The target is a MerR-family DNA-binding transcriptional regulator from Actinomycetes, or possibly one domain of it.

Target sequence: MQMLIGELAEYVGTSPRSLRHYEQQGLLSPERGANGYRVYDETDVIRAVNVKELFDAGLTSADVRQYLVAGCLDQPLMAAPRCSAELETVRQRLASVDELIGRLERTRERLVERSRGLEDELDVG

The starting design is a three-helix minibinder of 67 residues: NEEDEGEYSDEELEIAGNLFKGAMSSMSKDELRSMRQLMLAVLARAPEGESKAYLQDVIDEAQERLQ

In silico complex, binder last:
């Protein structure tokens, strides 16, 4: 019924490093076994799956904590009724993601322009 | 633009790391190389802290997949 960190990482499709990050961010609170190792119960497994899905969608730890407080992480997200906190969080995050994408695209364009400038100077044709 | 040349916030670093990590398994090797290079440019403007360390860990994971 209980998993160790390596078993949970395999089950979730992530790494022990990521699971320690979830704990550091207050999103998981596994108990410690007799030998001090982290032990994850069924609730922890469901939460870890949900946390990974939300992070993959670009949400931050603060966003995911709102789902936790709302009781939205104890069941599969795709099968759950909509939680009221979920809608507000998605709207805020979409704006932040759009802004970041804009910054990243401009950075990529400057890198491309620099490459073209170097090619012209080197007469690579 | 001066705003584009400032440091990335902790929030931006966390979002970037999460999106890159989530998309990594579906990227071609060429896409993975390109995104890794872009994230290194982001990392160069990252304030010290947990968010920078997290993005560094994601970048390292990408490098392992390219090997």
């Amino acid at each position: 019924m209980q998993m160790l960190i390596g078993e949970l990482a395999e089950y979730v499709g992530t790494s022990p490093r990521s699971l320690r990050h979830y704990e550091q961010q207050g999103l998981l609170s596994p108990e410690r076994g007799a030998n001090g190792y982290r032990v994850y119960d069924e609730t922890d497994v469901i939460r870890a799956v949900n946390v990974k899905e939300l992070f993959d969608a670009g949400l931050t730890s603060a966003d995911v904590r709102q789902y936790l407080v709302a009781g939205c992480l104890d069941q599969p997200l795709m099968a759950a009724p909509r939680c009221s906190a979920e809608l507000e969080t998605v709207r805020q995050r979409l704006a932040s993601v759009d802004e970041l994408i804009g910054r990243l695209e401009r950075t990529r364009e400057r890198l491309v322009e620099r490459s073209r400038g170097l090619e012209d100077e080197l007469d690579v044709g | 633009n001066e705003e584009d040349e400032g440091e990335y916030s902790d929030e931006e670093l966390e979002i970037a790391g999460n999106l890159f990590k989530g998309a990594m398994s579906s990227m071609s090797k060429d896409e993975l190389r390109s995104m890794r290079q872009l994230m290194l440019a982001v990392l160069a403007r990252a304030p010290e802290g947990e968010s920078k360390a997290y993005l560094q860990d994601v970048i390292d994971e990408a490098q392992e997949r390219l090997q």

The site on the target includes a helix where Leu100, Ile101 and Leu104 lie among Arg103, Arg106 and Arg108, a neighbouring stretch from Phe55 to Ser61, and a polar patch from Ser15 to His21. All structures and binding outcomes here are computed by a prediction model rather than measured. Each variant is made from, and compared with, the best design so far, called the parent.

## Positions 11 and 50

The first variant has asparagine in place of Glu11 and aspartate in place of Glu50. Glu11, on the binder's first helix, forms a salt bridge with target Arg93, while Glu50, on the third, grazes target Gln24 and Gln25. Given these edits, the model expects essentially unaltered binding, and the parent stays. Asn11 only brushes target Thr60, and Asp50 has no lasting contact, so the bridge appears dispensable.

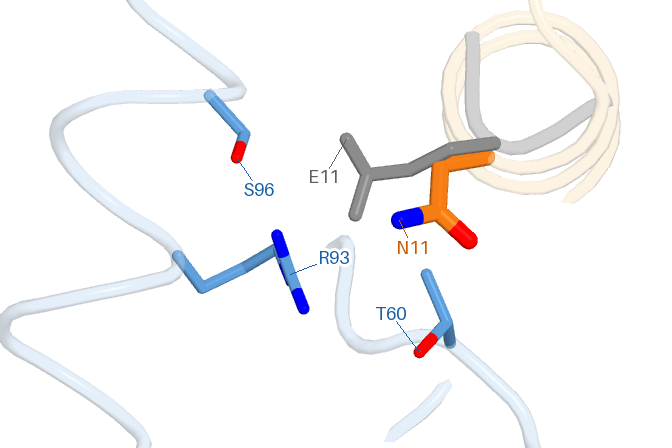
Asparagine (orange) in place of binder Glu11 (gray), with target Thr60, Arg93 and Ser96 in blue. These views use one predicted model apiece and draw its polar contacts as dashes; only those that persist from model to model count as bonds in the text.

## Positions 35 and 47

Next come aspartate in place of Met35, on the second helix, and alanine in place of Pro47, in the following loop. Neither original residue contacts the target steadily. This variant is predicted to be a far stronger binder and becomes the parent. The new residues make no steady contact either. Elsewhere, binder Glu5 gains a backbone hydrogen bond to target Arg103, and binder Asp4 leaves target Arg106. These shifts hardly explain the gain, and neither edit can be credited alone.

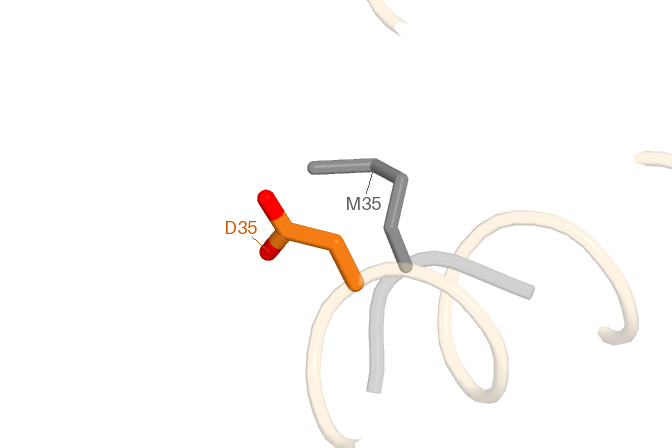
Aspartate in place of binder Met35, with no target residue near enough to draw.

## Position 50

Leucine in place of Glu50 puts a hydrocarbon side chain where an acid skims target Gln25. The edit greatly weakens the predicted association and is dropped. The model cannot place the binder with confidence. Since aspartate passed here in the first variant, the position may prefer an acidic or polar group, but so marginal a contact does not explain the loss.

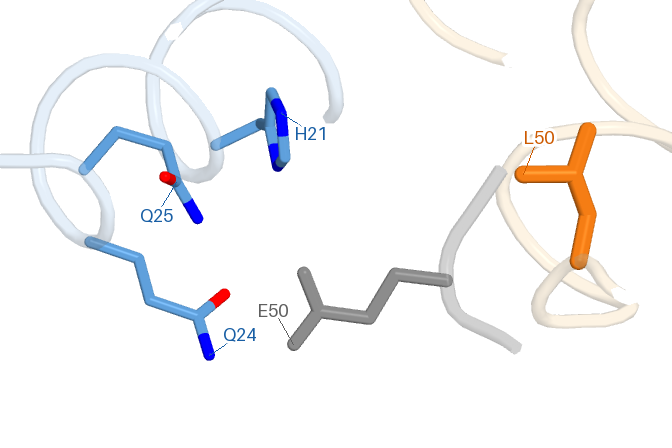
Leucine in place of binder Glu50, laid onto the parent's pose, with target His21, Gln24 and Gln25.

## Position 15

Phenylalanine in place of Ile15 enlarges a first-helix side chain that nestles against target Thr60, Arg93 and Leu100. This makes for a much worse predicted binder, and the parent stands. No reliable binding arrangement emerges. The rigid ring is probably too large for the space between the target's loop and helix.

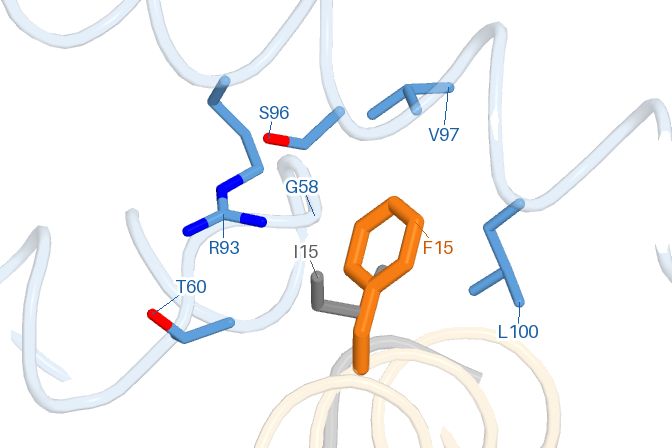
Phenylalanine in place of binder Ile15, with target Gly58, Thr60, Arg93, Val97 and Leu100.

## Position 36

Tyrosine in place of Arg36 changes a second-helix residue with no steady target contact. The modelled complex is tighter, and the variant becomes the parent. Tyr36 also stays off the target. Contacts with target Arg103 rearrange, as binder Tyr8 and the Asp4 backbone gain hydrogen bonds while Glu5 and Glu12 let go. Asp4 also regains its salt bridge to target Arg106, and Tyr8 loses a hydrogen bond to target Thr107. The effect looks indirect, perhaps from shedding positive charge against an arginine-rich partner.

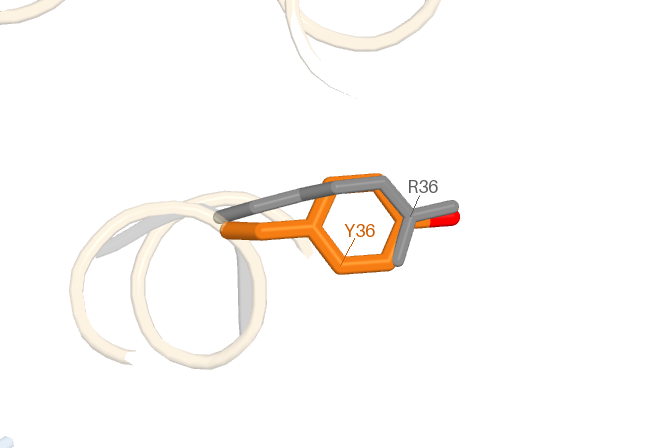
Tyrosine in place of binder Arg36, with the old binder laid onto the new pose and no target residue near enough to draw.

## Position 8

Valine in place of Tyr8 removes a ring from the binder's opening loop that lies against target Leu100, Arg103 and Leu104 and hydrogen-bonds to that arginine. With this edit, the model expects sharply diminished binding, so Tyr8 stays. The binder's placement becomes uncertain. Valine is hydrophobic, but it lacks a hydroxyl and is presumably too short to cover the same surface.

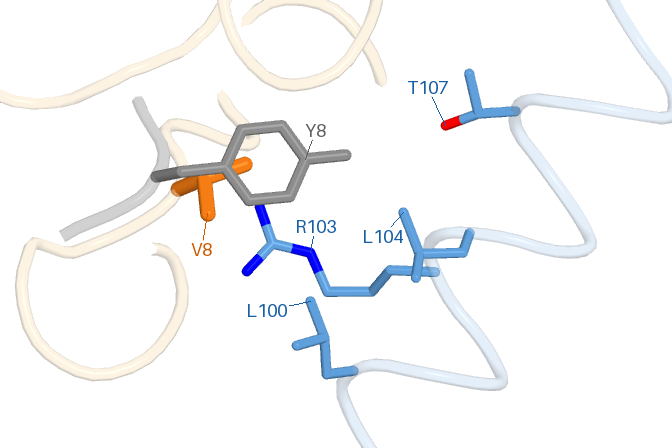
Valine in place of binder Tyr8, with target Leu100, Arg103, Leu104 and Thr107.

## Position 11

Tyrosine in place of Glu11 exchanges the salt-bridge partner of target Arg93 for an aromatic residue. Versus the parent, this is predicted to be much the weaker binder, and it is set aside. Tyr11 rests against target Thr60, Arg93 and Ser96 and hydrogen-bonds to Arg93, but binder Leu19 loses target Gly58. Because asparagine was tolerated here, bulk is a likelier cause than lost charge: the ring may shift how the helix sits.

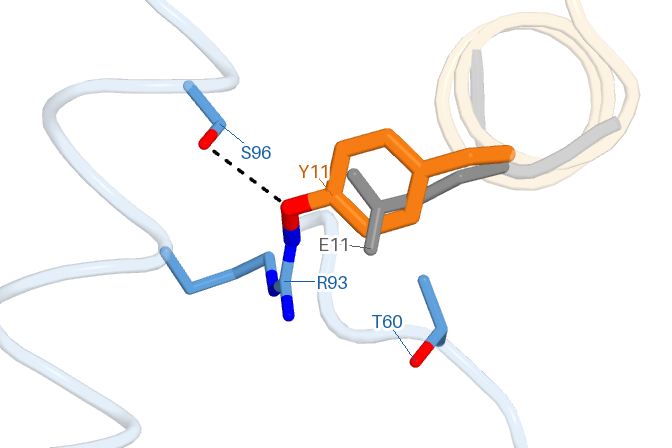
Tyrosine in place of binder Glu11, with target Thr60, Arg93 and Ser96.

## Positions 8 and 18

This variant combines glutamate in place of Tyr8 with isoleucine in place of Asn18. Tyr8 covers target Leu100, Arg103 and Leu104, while Asn18, on the first helix, touches target Phe55 and hydrogen-bonds to the backbone of target Leu59. Together the edits severely weaken the computed association, and neither is kept. The model settles on no trustworthy complex. Each edit removes a hydrogen-bonding side chain with its own packing role, so either or both could be responsible.

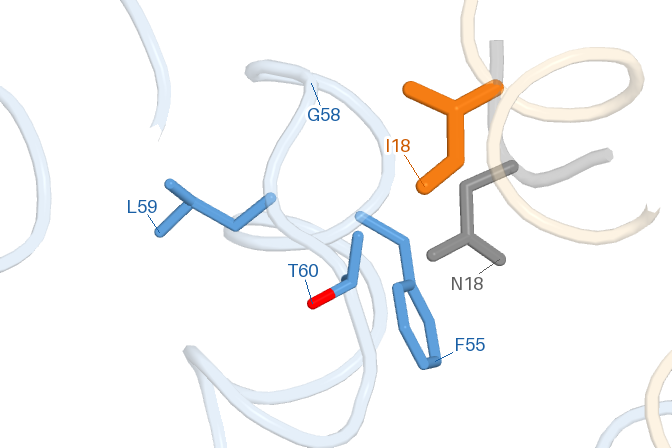
Isoleucine in place of binder Asn18, with target Phe55, Gly58, Leu59 and Thr60.

## Position 12

Aspartate in place of Glu12 shortens a first-helix acid that leans on target Leu100. The result is a far worse predicted binder, leaving the parent unchanged. Asp12 keeps that contact and adds a salt bridge to target Arg103, and binder Tyr8 and Ala41 gain contacts too. However, the backbones of binder Asp4 and Gly6 release Arg103, and Asp4 loses its bridge to target Arg110. The shorter acid may draw Arg103 away from the opening loop.

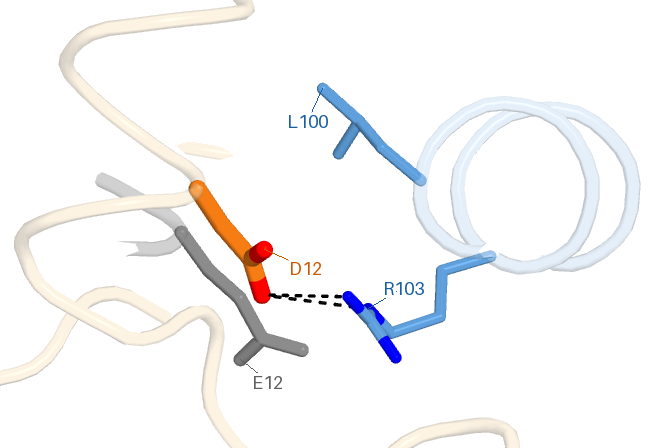
Aspartate in place of binder Glu12, with target Leu100 and Arg103.

## Position 19

Tyrosine in place of Leu19 alters a first-helix residue that fits against target Gly58 and Ile101. The complex is predicted to be far looser, and Leu19 is retained. There is no dependable structure to inspect. Packing against a glycine means approaching the backbone closely, which probably leaves little room for a long ring with a polar tip.

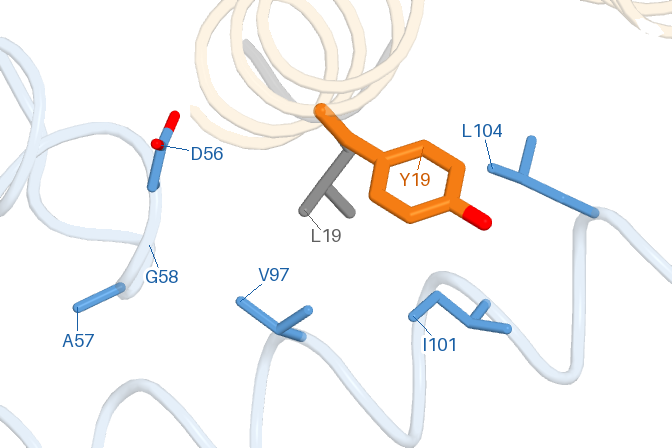
Tyrosine in place of binder Leu19, with target Asp56, Gly58, Val97, Ile101 and Leu104.

## Positions 34 and 42

The second helix now takes tryptophan in place of Ser34 and methionine in place of Val42. Ser34 hydrogen-bonds to target Arg108, and Val42 just reaches target Leu104. Given both edits, the model expects greatly diminished binding, and the parent stays. Trp34 lies against target Leu111 and Val112, and Met42 against Leu104. Yet binder Asp35 loses a salt bridge it has by now formed with target Arg108, Leu19 leaves target Ile101, and Tyr8 loses its hydrogen bond to target Arg103. Added bulk at either position may unseat the binder.

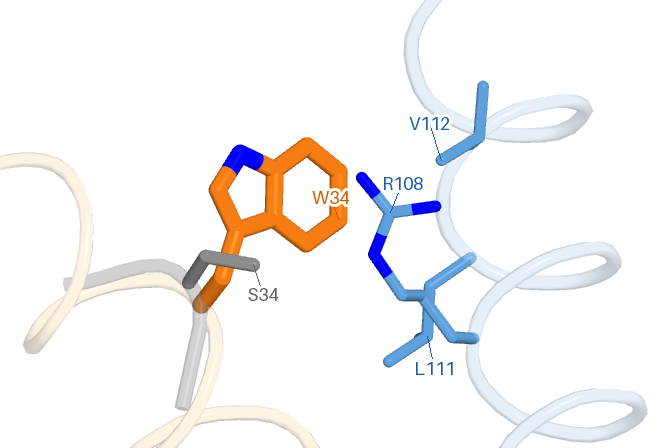
Tryptophan in place of binder Ser34, with target Arg108, Leu111 and Val112.

## Position 15 again

Leucine in place of Ile15 moves a branch in the side chain that now touches target Gly58, Thr60, Arg93 and Leu100. Beside the parent, this variant is computed to be a far weaker binder and is discarded. Leu15 keeps Thr60 and Arg93 but misses Gly58 and Leu100, and binder Leu19 also loses Gly58. Taken with the phenylalanine result, this suggests that the recess selects for isoleucine's shape as well as its hydrophobicity.

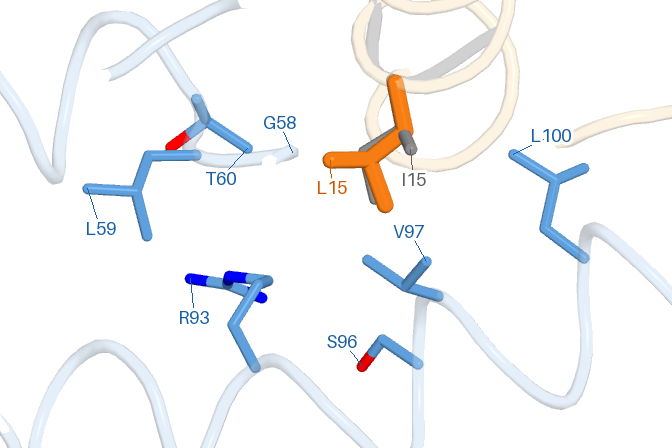
Leucine in place of binder Ile15, with target Gly58, Thr60, Arg93, Val97 and Leu100.

## Position 18

Serine in place of Asn18 shortens the side chain that meets target Phe55 and the Leu59 backbone. Relative to the parent, it markedly weakens the predicted association, so asparagine remains. Ser18 still touches Phe55, but the backbone hydrogen bond is gone, and binder Ile15 and Leu19 both come away from target Gly58. Asparagine's reach probably helps pin this helix to the target's loop.

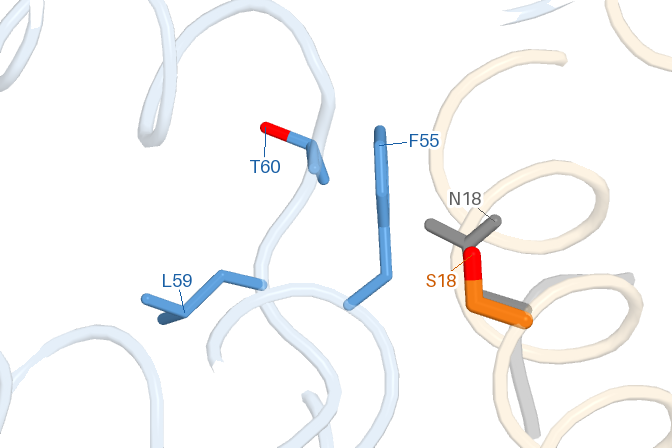
Serine in place of binder Asn18, with target Phe55, Leu59 and Thr60.

## Position 21

Aspartate in place of Lys21 reverses the charge of a first-helix residue that hydrogen-bonds to target Ser15. This makes for a better predicted binder, which becomes the parent. Asp21 hydrogen-bonds to target Ser18, and binder Glu61 settles against Ser15, although binder Leu19 loses target Gly58. An acid plausibly suits this patch, where the serines can donate hydrogen bonds and target Arg17 supplies positive charge.

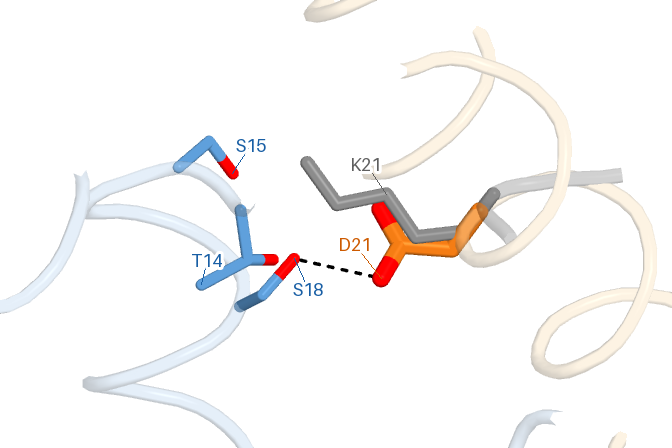
Aspartate in place of binder Lys21, with target Thr14, Ser15 and Ser18.

## Position 8 again

Aspartate in place of Tyr8 puts a small acid where the ring spans target Leu100, Arg103 and Leu104. The modelled complex is much looser, and the edit is not kept. As with valine and the glutamate-bearing variant, the binder finds no convincing position. A charge complementary to Arg103 apparently cannot replace the ring's broad packing.

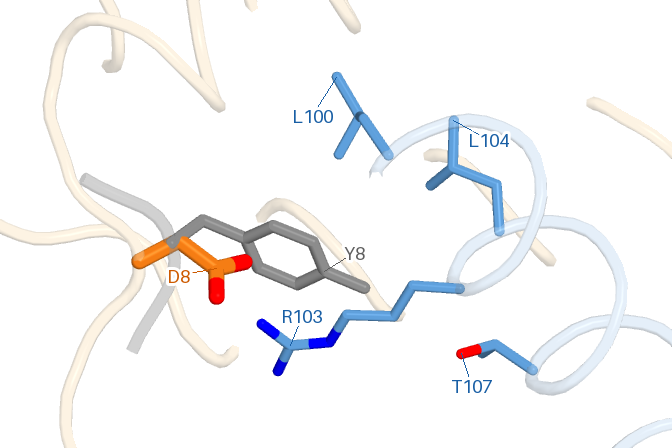
Aspartate in place of binder Tyr8, laid onto the parent's pose, with target Leu100, Arg103, Leu104 and Thr107.

## Position 14

Aspartate in place of Glu14 trims a first-helix acid that rests on target Thr60 and hydrogen-bonds to the backbone and side chain of target Ser61. Here the model expects diminished binding, and Glu14 stays. Asp14 preserves those contacts, but binder Asn18 loses its bond to target Leu59, and binder Phe20 leaves target Leu104. Holding Ser61 with a shorter side chain may pull the helix out of position.

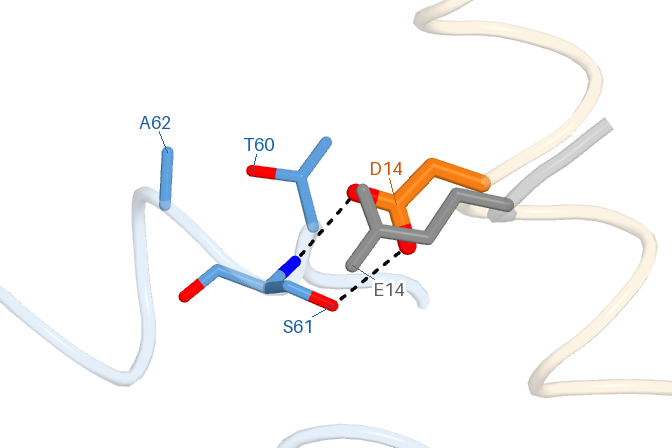
Aspartate in place of binder Glu14, with target Thr60, Ser61 and Ala62.

## Position 34

Glutamate in place of Ser34 puts an acid where a hydroxyl hydrogen-bonds to target Arg108. The variant is predicted to bind about as well as the parent, which is retained. Glu34 makes no persistent contact, binder Phe20 loses target Leu104, and binder Glu61 gains packing against target Arg17. The serine's hydrogen bond therefore seems to contribute little.

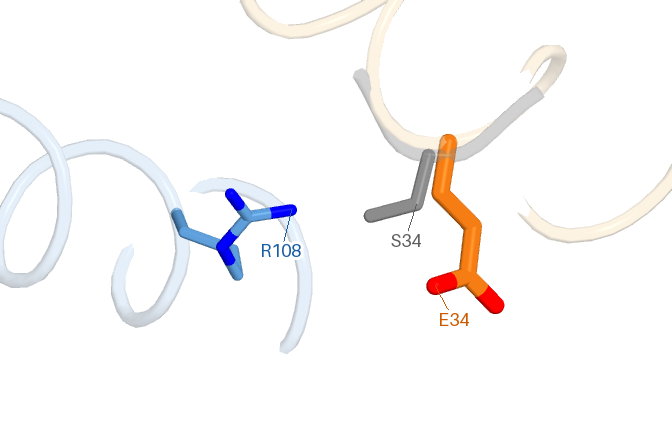
Glutamate in place of binder Ser34, with target Arg108.

## What the target wants

The best design carries aspartate in place of both Lys21 and Met35, tyrosine in place of Arg36 and alanine in place of Pro47. It is predicted to bind far better than the starting design, through a confidently modelled interface.

Final sequence: NEEDEGEYSDEELEIAGNLFDGAMSSMSKDELRSDYQLMLAVLARAAEGESKAYLQDVIDEAQERLQ

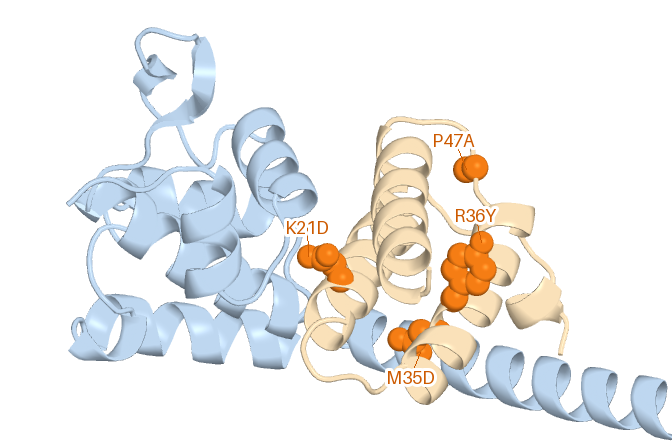
The final complex, with the target pale blue, the binder pale orange and side chains that differ from the start as orange spheres.

The predictions favor a closely fitted core on the binder's opening loop and first helix. They prefer tyrosine at 8 across target Leu100, Arg103 and Leu104, isoleucine at 15 between target Thr60 and Leu100, and leucine at 19 against target Ile101. The polar anchors need their full length, with glutamate at 14 reaching target Ser61 and asparagine at 18 reaching the backbone of target Leu59. Glutamate is also preferred over aspartate at 12, perhaps because it leaves target Arg103 available to the loop's backbone.

Around this core, the predictions favor an acidic rim. Binder Asp21 meets target Ser18, while Asp4 pairs with target Arg106 and Arg110, Asp35 with target Arg108, and Glu61 and Glu64 with target Arg17. Every retained step makes the binder more negative, though Asp35 is never tested apart from Ala47, and an extra acid at 34 brings no predicted gain.

The predictions argue against removing the ring at 8, adding rings at 11, 15 or 19, shortening the polar anchors and putting leucine at 50. Even conservative edits deserve caution in the core, and new contacts at the edge are unlikely to help if they disturb how the opening loop and first helix sit on the target.